A glutamate stood out on this site, carrying a negative charge on a helical surface rich in leucine, isoleucine and alanine. It belonged to the target, a chemotaxis phosphatase CheX-like domain-containing protein from Actinomycetota, and the binder was a nanobody. All structures and binding effects described here were inferred by computation, not observed.

Target sequence: MPLGTPTRRMPIPEDVRDFFGDLLGRSVSVAKRPVTDLSQLDPDEKWVTGLYVSQKDALIGACVADLQLAANAGAALAMISEQVAKESVAAGELGENLRDNFYEVVNILSALLNGPSVPHLRLTELVDGIPDDVVALSKRAGGNKHYDVTIVGYAGGTLALIGV

Starting nanobody, numbered sequentially along the chain: QVQLVETGGGLVQPGGSLRLSCTASGFAVIEQVITWYRQAPGKQRELVAVILRGSSMTNYTDSVRGRFTISRDNTKNMVYLQMNSLKPEDTAVYYCNVAAGESWGQGTQVTVSS

Co-folded model of the target and the binder:
């Protein structure tokens, strides 16, 4: 890499807390987790992954959330009850409305990864599970940060942010 | 009855400026995440700018970064989009909405043409 190429700044737990708090209008707490090899995550757990691409459509980042965080953040965004989120988690899938809401959460969340000196990333897609190319991306040099997110009035969950 | 009404669009020459306004009724703008979207003919609606609750983070799509500024006036219950250095590719109908809002207003037309 040439000298002076900036490294993507990855958010600290306080950035993530303030993001979700400001987005959802609720008290949020966030704790840093040790970085987990994404290939070692529980295969029986349900995951939702947002794919962040560059202006040239190259995969350069991802937002990986467990189903509980995805359902609860999606519900909280639209002031839908926690019970609806619990039912979605028990069913093992995001309902269409919660999925659309979580898409918006992940779209706006990209702001935590963007900055003036790094390639701009944008959300292109939510997918179920964790794609192999996201796992590969998480192992490259750059940012891979994991967090526990707790949302008052809702359940929380785990979040990983990946950016190169 | 939650409503957002967009005003301030018009015809401007390249390099010009406009300020769009988003007037809220039925809620306080400080309590909501407010987005500006735009839609050019034949294209999907795209996010332009967002302002989070309170005095929190703003963000912009890459093509407008450094040229557009989203801001909020809580006493007038309004959100603004200041658009500077306008380019023909900024031509679109502009909409404001709350995050996860299912209803869209009429929007306000911005046309940048020499």
């Amino acid at each position: 890499m040439p000298l002076g190429t900036p490294t993507r700044r990855m958010p600290i737990p306080e950035d993530v807390r303030d993001f979700f708090g400001d987005l959802l209008g609720r008290s949020v707490s966030v704790a840093k987790r040790p970085v987990t090899d994404l290939s070692q995550l529980d295969p029986d757990e349900k995951w939702v992954t947002g794919l962040y691409v560059s202006q040239k459509d190259a995969l350069i980042g991802a937002c990986v959330a467990d189903l509980q965080l995805a359902a609860n953040a999606g519900a909280a965004l639209a002031m839908i009850s926690e019970q609806v989120a619990k039912e979605s988690v028990a069913a093992g899938e995001l309902g269409e409305n919660l999925r659309d809401n979580f898409y918006e959460v992940v779209n706006i969340l990209s702001a935590l990864l963007n900055g003036p000196s790094v390639p701009h990333l944008r959300l292109t897609e939510l997918v179920d599970g964790i794609p192999d190319d996201v796992v590969a991306l998480s192992k490259r040099a750059g940012g891979n940060k994991h967090y526990d997110v707790t949302i008052v009035g809702y359940a929380g969950g785990t979040l990983a942010l990946i950016g190169v | 009855q939650v409503q957002l009404v967009e005003t301030g669009g018009g015809l401007v020459q390249p390099g010009g400026s406009l300020r769009l306004s988003c007037t809220a009724s039925g809620f306080a703008v400080i309590e909501q995440v407010i987005t500006w979207y735009r839609q050019a003919p034949g294209k999907q609606r795209e996010l332009v700018a967002v302002i989070l609750r309170g005095s929190s983070m703003t963000n912009y799509t890459d093509s407008v970064r450094g040229r557009f500024t989203i801001s909020r006036d809580n006493t007038k219950n309004m959100v603004y989009l200041q658009m500077n250095s306008l380019k023909p590719e900024d031509t679109a109908v502009y909409y404001c909405n709350v995050a996860a809002g299912e209803s869209w207003g009429q929007g306000t037309q911005v046309t940048v043409s020499s």

That glutamate, target Glu104, was hydrogen-bonded to the backbone of the nanobody's CDR3 loop. CDR1 touched target Leu23, while CDR2 reached target Phe19, Asp22 through Gly25, Ile108, Ala111 and Leu112. Each candidate carried substitutions in the nanobody and was compared with the working design, the best one up to that point.

## Candidate 1: position 100

The substitution p.Ala100Thr replaced a CDR3 alanine that packed against target Leu77 and Ala78 and supplied the backbone bond to Glu104. The candidate scored below the working design, and no reliable binding pose emerged. Threonine's branched side chain may have crowded this close approach.

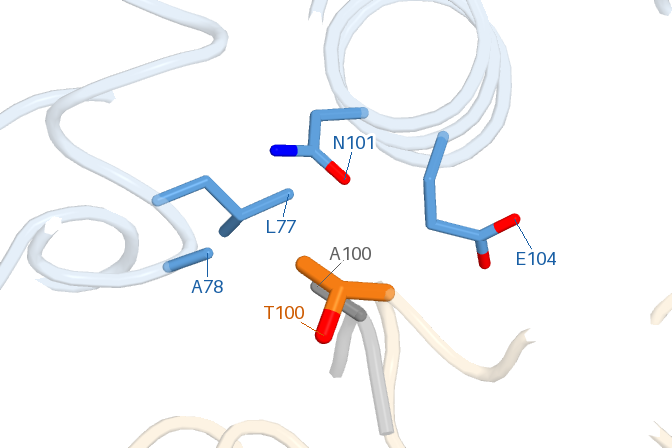
Close-up of p.Ala100Thr near target Leu77, Ala78, Asn101 and Glu104, with the old side chain gray, the new one orange and target residues blue. Each close-up shows one of several predicted models, with close polar atoms joined by dashes; the text goes by what most predictions agree on, which may be fewer bonds.

## Candidate 2: positions 53 and 100

In p.Arg53Tyr + p.Ala100Tyr, the same alanine changed along with a CDR2 arginine that hydrogen-bonded to the backbone of target Asp22 and Leu23 and lay against Asp22, Leu24 and Gly25. The pair was predicted to be very harmful, leaving the pose uncertain. Lost arginine bonds or bulk at position 100 could each have been responsible.

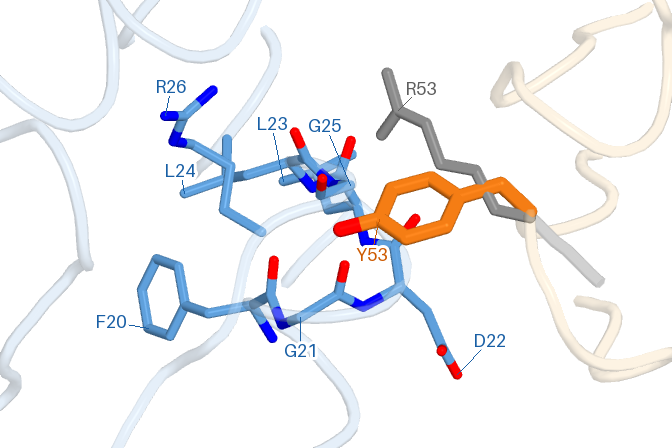
Close-up of p.Arg53Tyr, overlaid on the earlier pose, with target Phe20 through Arg26.

## Candidate 3: position 33

Next, p.Val33Ile enlarged a CDR1 valine resting on target Leu23. This candidate was far less likely to bind, by the model, and could not be placed with confidence. Isoleucine adds just one carbon, so the fit was perhaps already snug.

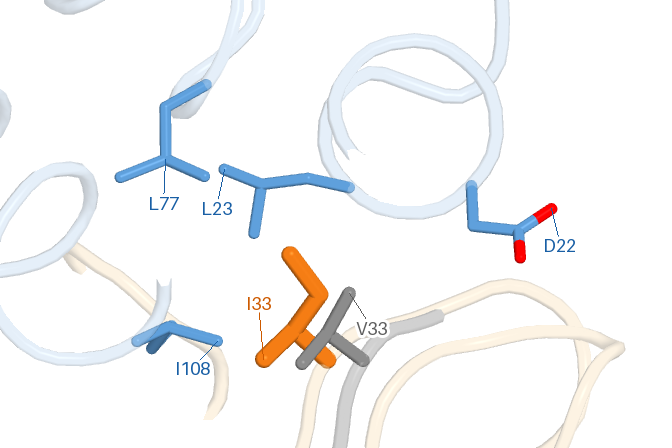
Close-up of p.Val33Ile with target Asp22, Leu23, Leu77 and Ile108.

## Candidate 4: position 59

With p.Asn59Thr, the change fell on a CDR2 asparagine lying against target Ala111. The candidate scored far above the working design and replaced it. Threonine kept that contact, while binder Leu52 gained target Leu23 and binder Met57 lost Ala111. Threonine's methyl group plausibly suited the nonpolar alanine better than an amide did.

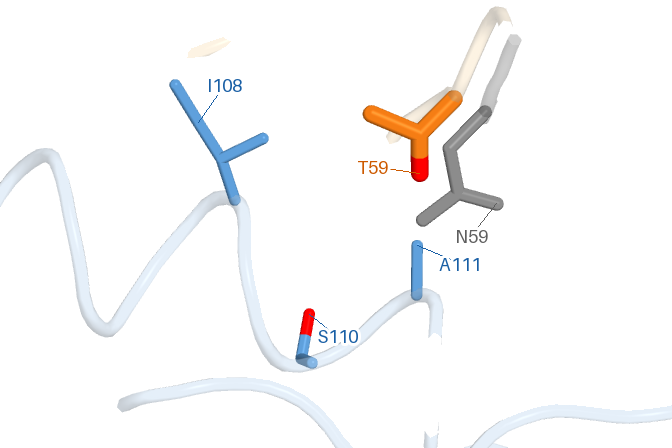
Close-up of p.Asn59Thr with target Ile108, Ser110 and Ala111.

## Candidate 5: positions 57 and 100

The pair p.Met57Ile + p.Ala100Tyr altered a CDR2 methionine that now lacked a steady contact, plus the alanine beside target Leu77 and Ala78. The result was expected to be a much weaker binder and had no dependable pose. Crowding by tyrosine was again plausible, though isoleucine's share was unknown.

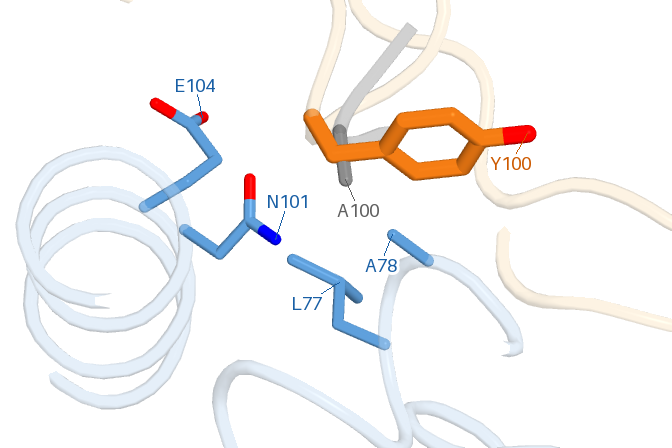
Close-up of p.Ala100Tyr with target Leu77, Ala78, Asn101 and Glu104.

## Candidate 6: positions 52 and 53

Two CDR2 neighbors changed in p.Leu52Ile + p.Arg53Gln: the leucine packing on target Asp22 and Leu23, and the arginine bonded to their backbone. Together they were predicted to destabilize the complex greatly, and the pose became unclear. Isoleucine branches closer to the backbone and glutamine is shorter and uncharged, so either might have spoiled the fit.

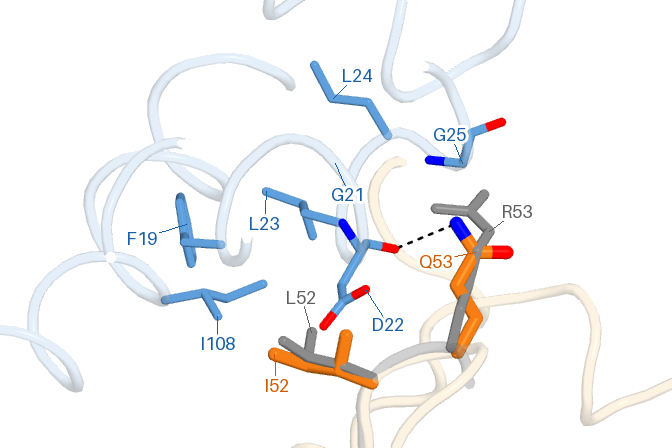
Close-up of p.Leu52Ile + p.Arg53Gln with target Phe19, Gly21 through Gly25, and Ile108.

## Candidate 7: position 99

In CDR3, p.Ala99Lys replaced an alanine touching target Leu77. It scored far below the working design, without a convincing pose. A long, charged side chain probably fitted poorly against the hydrophobic leucine.

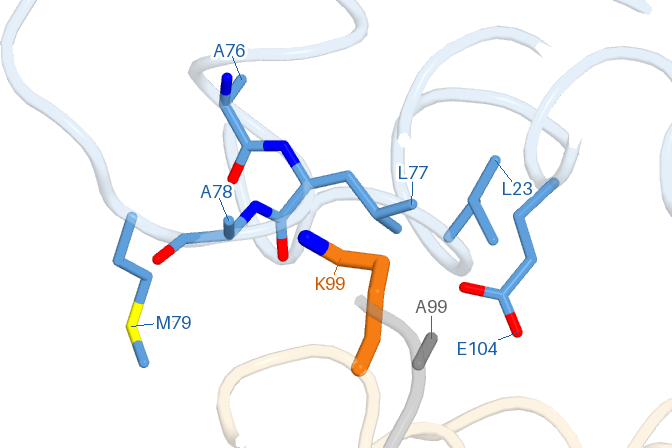
Close-up of p.Ala99Lys, overlaid on the earlier pose, with target Leu23, Ala76 through Met79, and Glu104.

## Candidate 8: position 100

The alanine against target Leu77, Ala78 and Glu104 changed alone in p.Ala100Ile. The substitution was predicted to be very harmful, and no trustworthy pose remained. Since a wholly nonpolar replacement also fared poorly, size seemed a likelier problem than polarity.

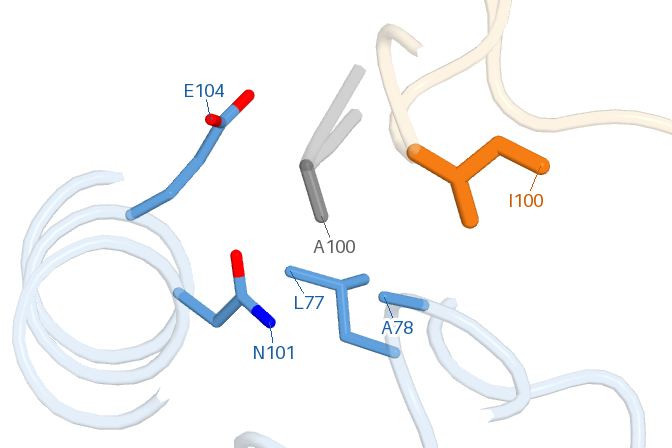
Close-up of p.Ala100Ile with target Leu77, Ala78, Asn101 and Glu104.

## Candidate 9: positions 35 and 53

Here p.Thr35His + p.Arg53Met replaced a CDR1 threonine that grazed target Glu104 and the arginine bonded to target Asp22 and Leu23. By the model, the candidate was much less likely to bind, and its placement was unresolved. Methionine cannot donate arginine's side-chain hydrogen bonds, but histidine's bulk may also have mattered.

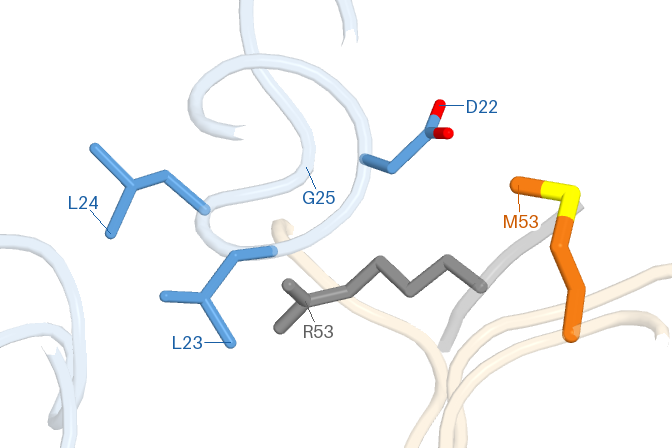
Close-up of p.Arg53Met with target Asp22, Leu23, Leu24 and Gly25.

## Candidate 10: positions 32 and 55

In p.Gln32Leu + p.Ser55Asn, the outgoing CDR1 glutamine brushed target Met79, and the CDR2 serine hydrogen-bonded to target Asp22. This candidate was expected to be a stronger binder and became the working design. Neither new residue held a steady contact, although binder Met57 regained target Ala111. The contacts did not clearly explain the gain, and neither substitution could be credited alone.

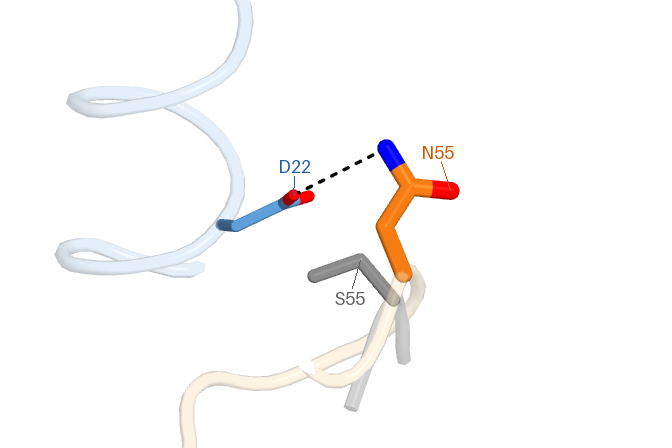
Close-up of p.Ser55Asn with target Asp22.

## Candidate 11: positions 33 and 53

The combination p.Val33Tyr + p.Arg53Met changed the valine on target Leu23 and the arginine bonded to target Asp22 and Leu23. It scored far below the working design and yielded no secure pose. An oversized ring, missing hydrogen bonds, or both could have accounted for this.

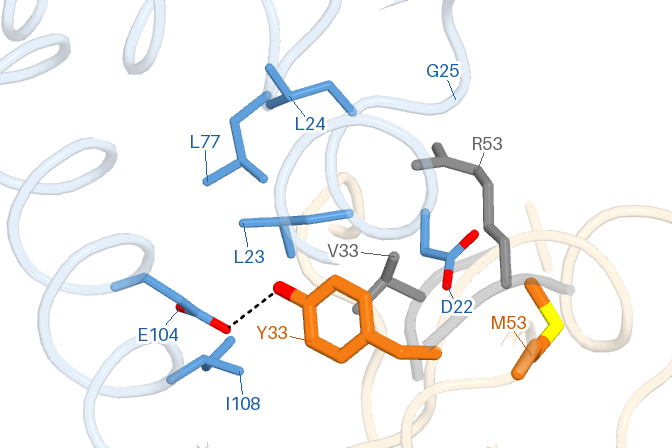
Close-up of p.Val33Tyr + p.Arg53Met with target Asp22 through Gly25, Leu77, Glu104 and Ile108.

## Candidate 12: position 100

With p.Ala100Gly, the residue bonded to target Glu104 lost the methyl group that touched Leu77 and Ala78. The substitution was predicted to stabilize the complex greatly and was carried forward. The backbone bond survived, while that packing disappeared, as did packing between binder Asp62 and target Gln55. Glycine's small size and flexibility may have let the loop meet Glu104 with less strain.

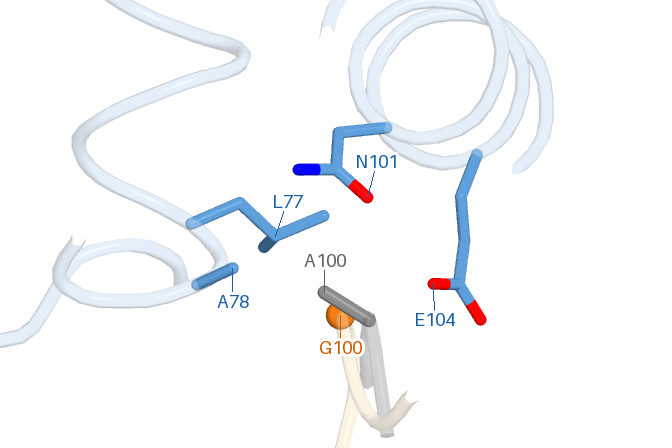
Close-up of p.Ala100Gly with target Leu77, Ala78, Asn101 and Glu104.

## Candidate 13: position 52

The leucine against target Asp22 and Leu23 was exchanged in p.Leu52Arg. A much weaker binder was expected, with no well-defined pose. Despite the nearby aspartate, a long, charged side chain apparently did not suit this largely hydrophobic spot.

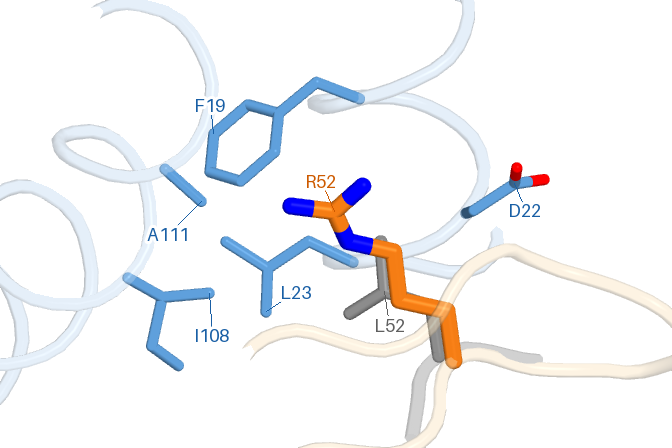
Close-up of p.Leu52Arg, overlaid on the earlier pose, with target Phe19, Asp22, Leu23, Ile108 and Ala111.

## Candidate 14: position 33

The substitution p.Val33Ile returned on the updated working design, where valine still touched target Leu23. It was predicted to be very harmful, again without a reliable pose. The same result in two backgrounds strengthened the inference that space was tight.

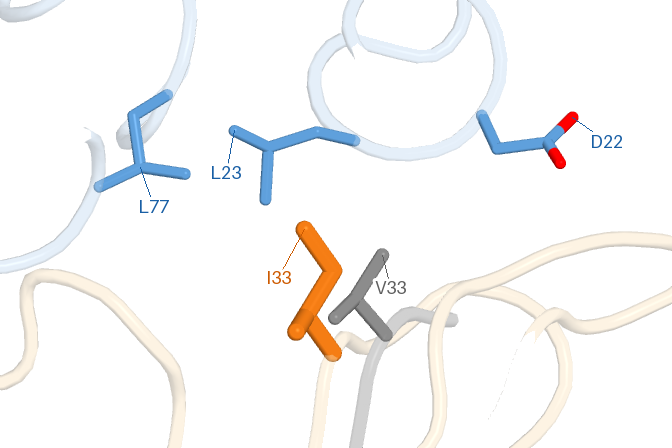
Close-up of p.Val33Ile with target Asp22, Leu23 and Leu77.

## Candidate 15: position 52

An aromatic ring replaced the leucine on target Asp22 and Leu23 in p.Leu52Phe. The candidate scored below the working design. Phenylalanine kept both contacts and added target Phe19 and Ile108, and binder Leu47 also reached Ile108. The extra contacts did not explain the decline, though the ring may have been slightly too bulky.

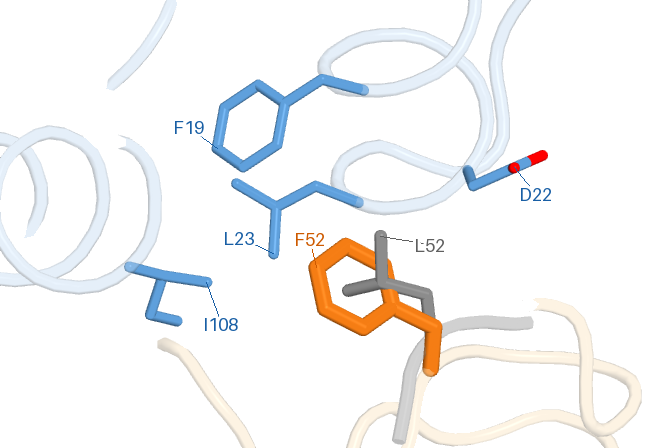
Close-up of p.Leu52Phe with target Phe19, Asp22, Leu23 and Ile108.

## Candidate 16: position 100

In p.Gly100Asp, an acidic residue replaced the glycine whose backbone bonded to target Glu104. This was predicted to destabilize the complex severely, and the pose was left in doubt. Aspartate probably brought back the crowding and added repulsion from the glutamate.

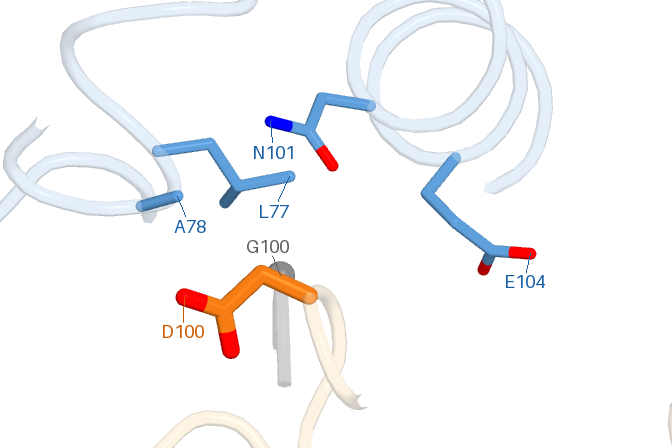
Close-up of p.Gly100Asp with target Leu77, Ala78, Asn101 and Glu104.

## Candidate 17: position 50

The substitution p.Val50Thr altered a CDR2 valine packed against target Ile108. The candidate was far less likely to bind, by the model. Threonine kept the contact and has nearly the same shape, suggesting that the cost came from placing a hydroxyl against a hydrophobic surface.

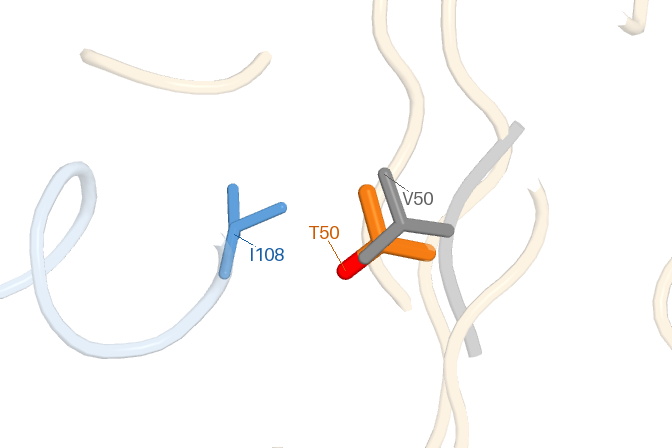
Close-up of p.Val50Thr with target Ile108.

## The resulting design

Candidate 12 was the best overall, carrying p.Gln32Leu + p.Ser55Asn + p.Asn59Thr + p.Ala100Gly. It scored far above the starting nanobody, and its interface was predicted with confidence.

Final sequence: QVQLVETGGGLVQPGGSLRLSCTASGFAVIELVITWYRQAPGKQRELVAVILRGNSMTTYTDSVRGRFTISRDNTKNMVYLQMNSLKPEDTAVYYCNVAGGESWGQGTQVTVSS

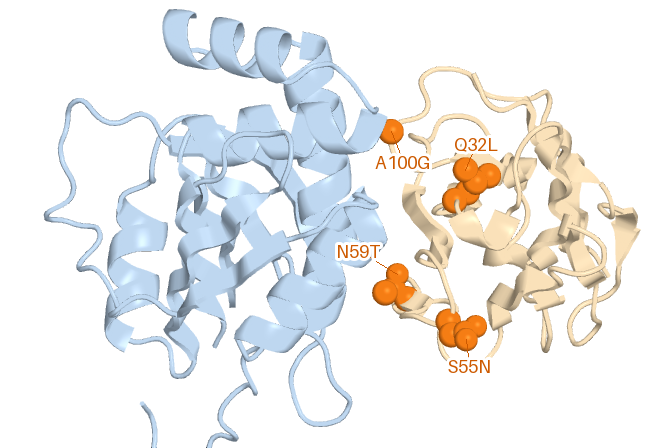
The whole final complex, with the target pale blue, the binder pale orange and side chains that differ from the start as orange spheres.

## What the target wanted

The predictions favored closely fitted nonpolar side chains on the binder: Val33 and Leu52 against target Leu23, Val50 against Ile108, and Ala99 against Leu77. Threonine was preferred to asparagine at position 59, facing target Ala111. At position 100, glycine did best, offering target Glu104 a backbone hydrogen bond with no side chain in the way.

Binder Arg53, bonded to the backbone of target Asp22 and Leu23, looked worth keeping, although it was only ever replaced alongside another substitution. Other contacts in the final model were never tested by substitution: binder Tyr37 hydrogen-bonded to target Glu104, binder Ser56 to target Asp22, and binder Asp62 to target Gln55.

The predictions argued against extra bulk at positions 33, 52 and 100, a hydroxyl at 50, and the charged side chains tried at 52, 99 and 100. They favored precise fit over additional contacts.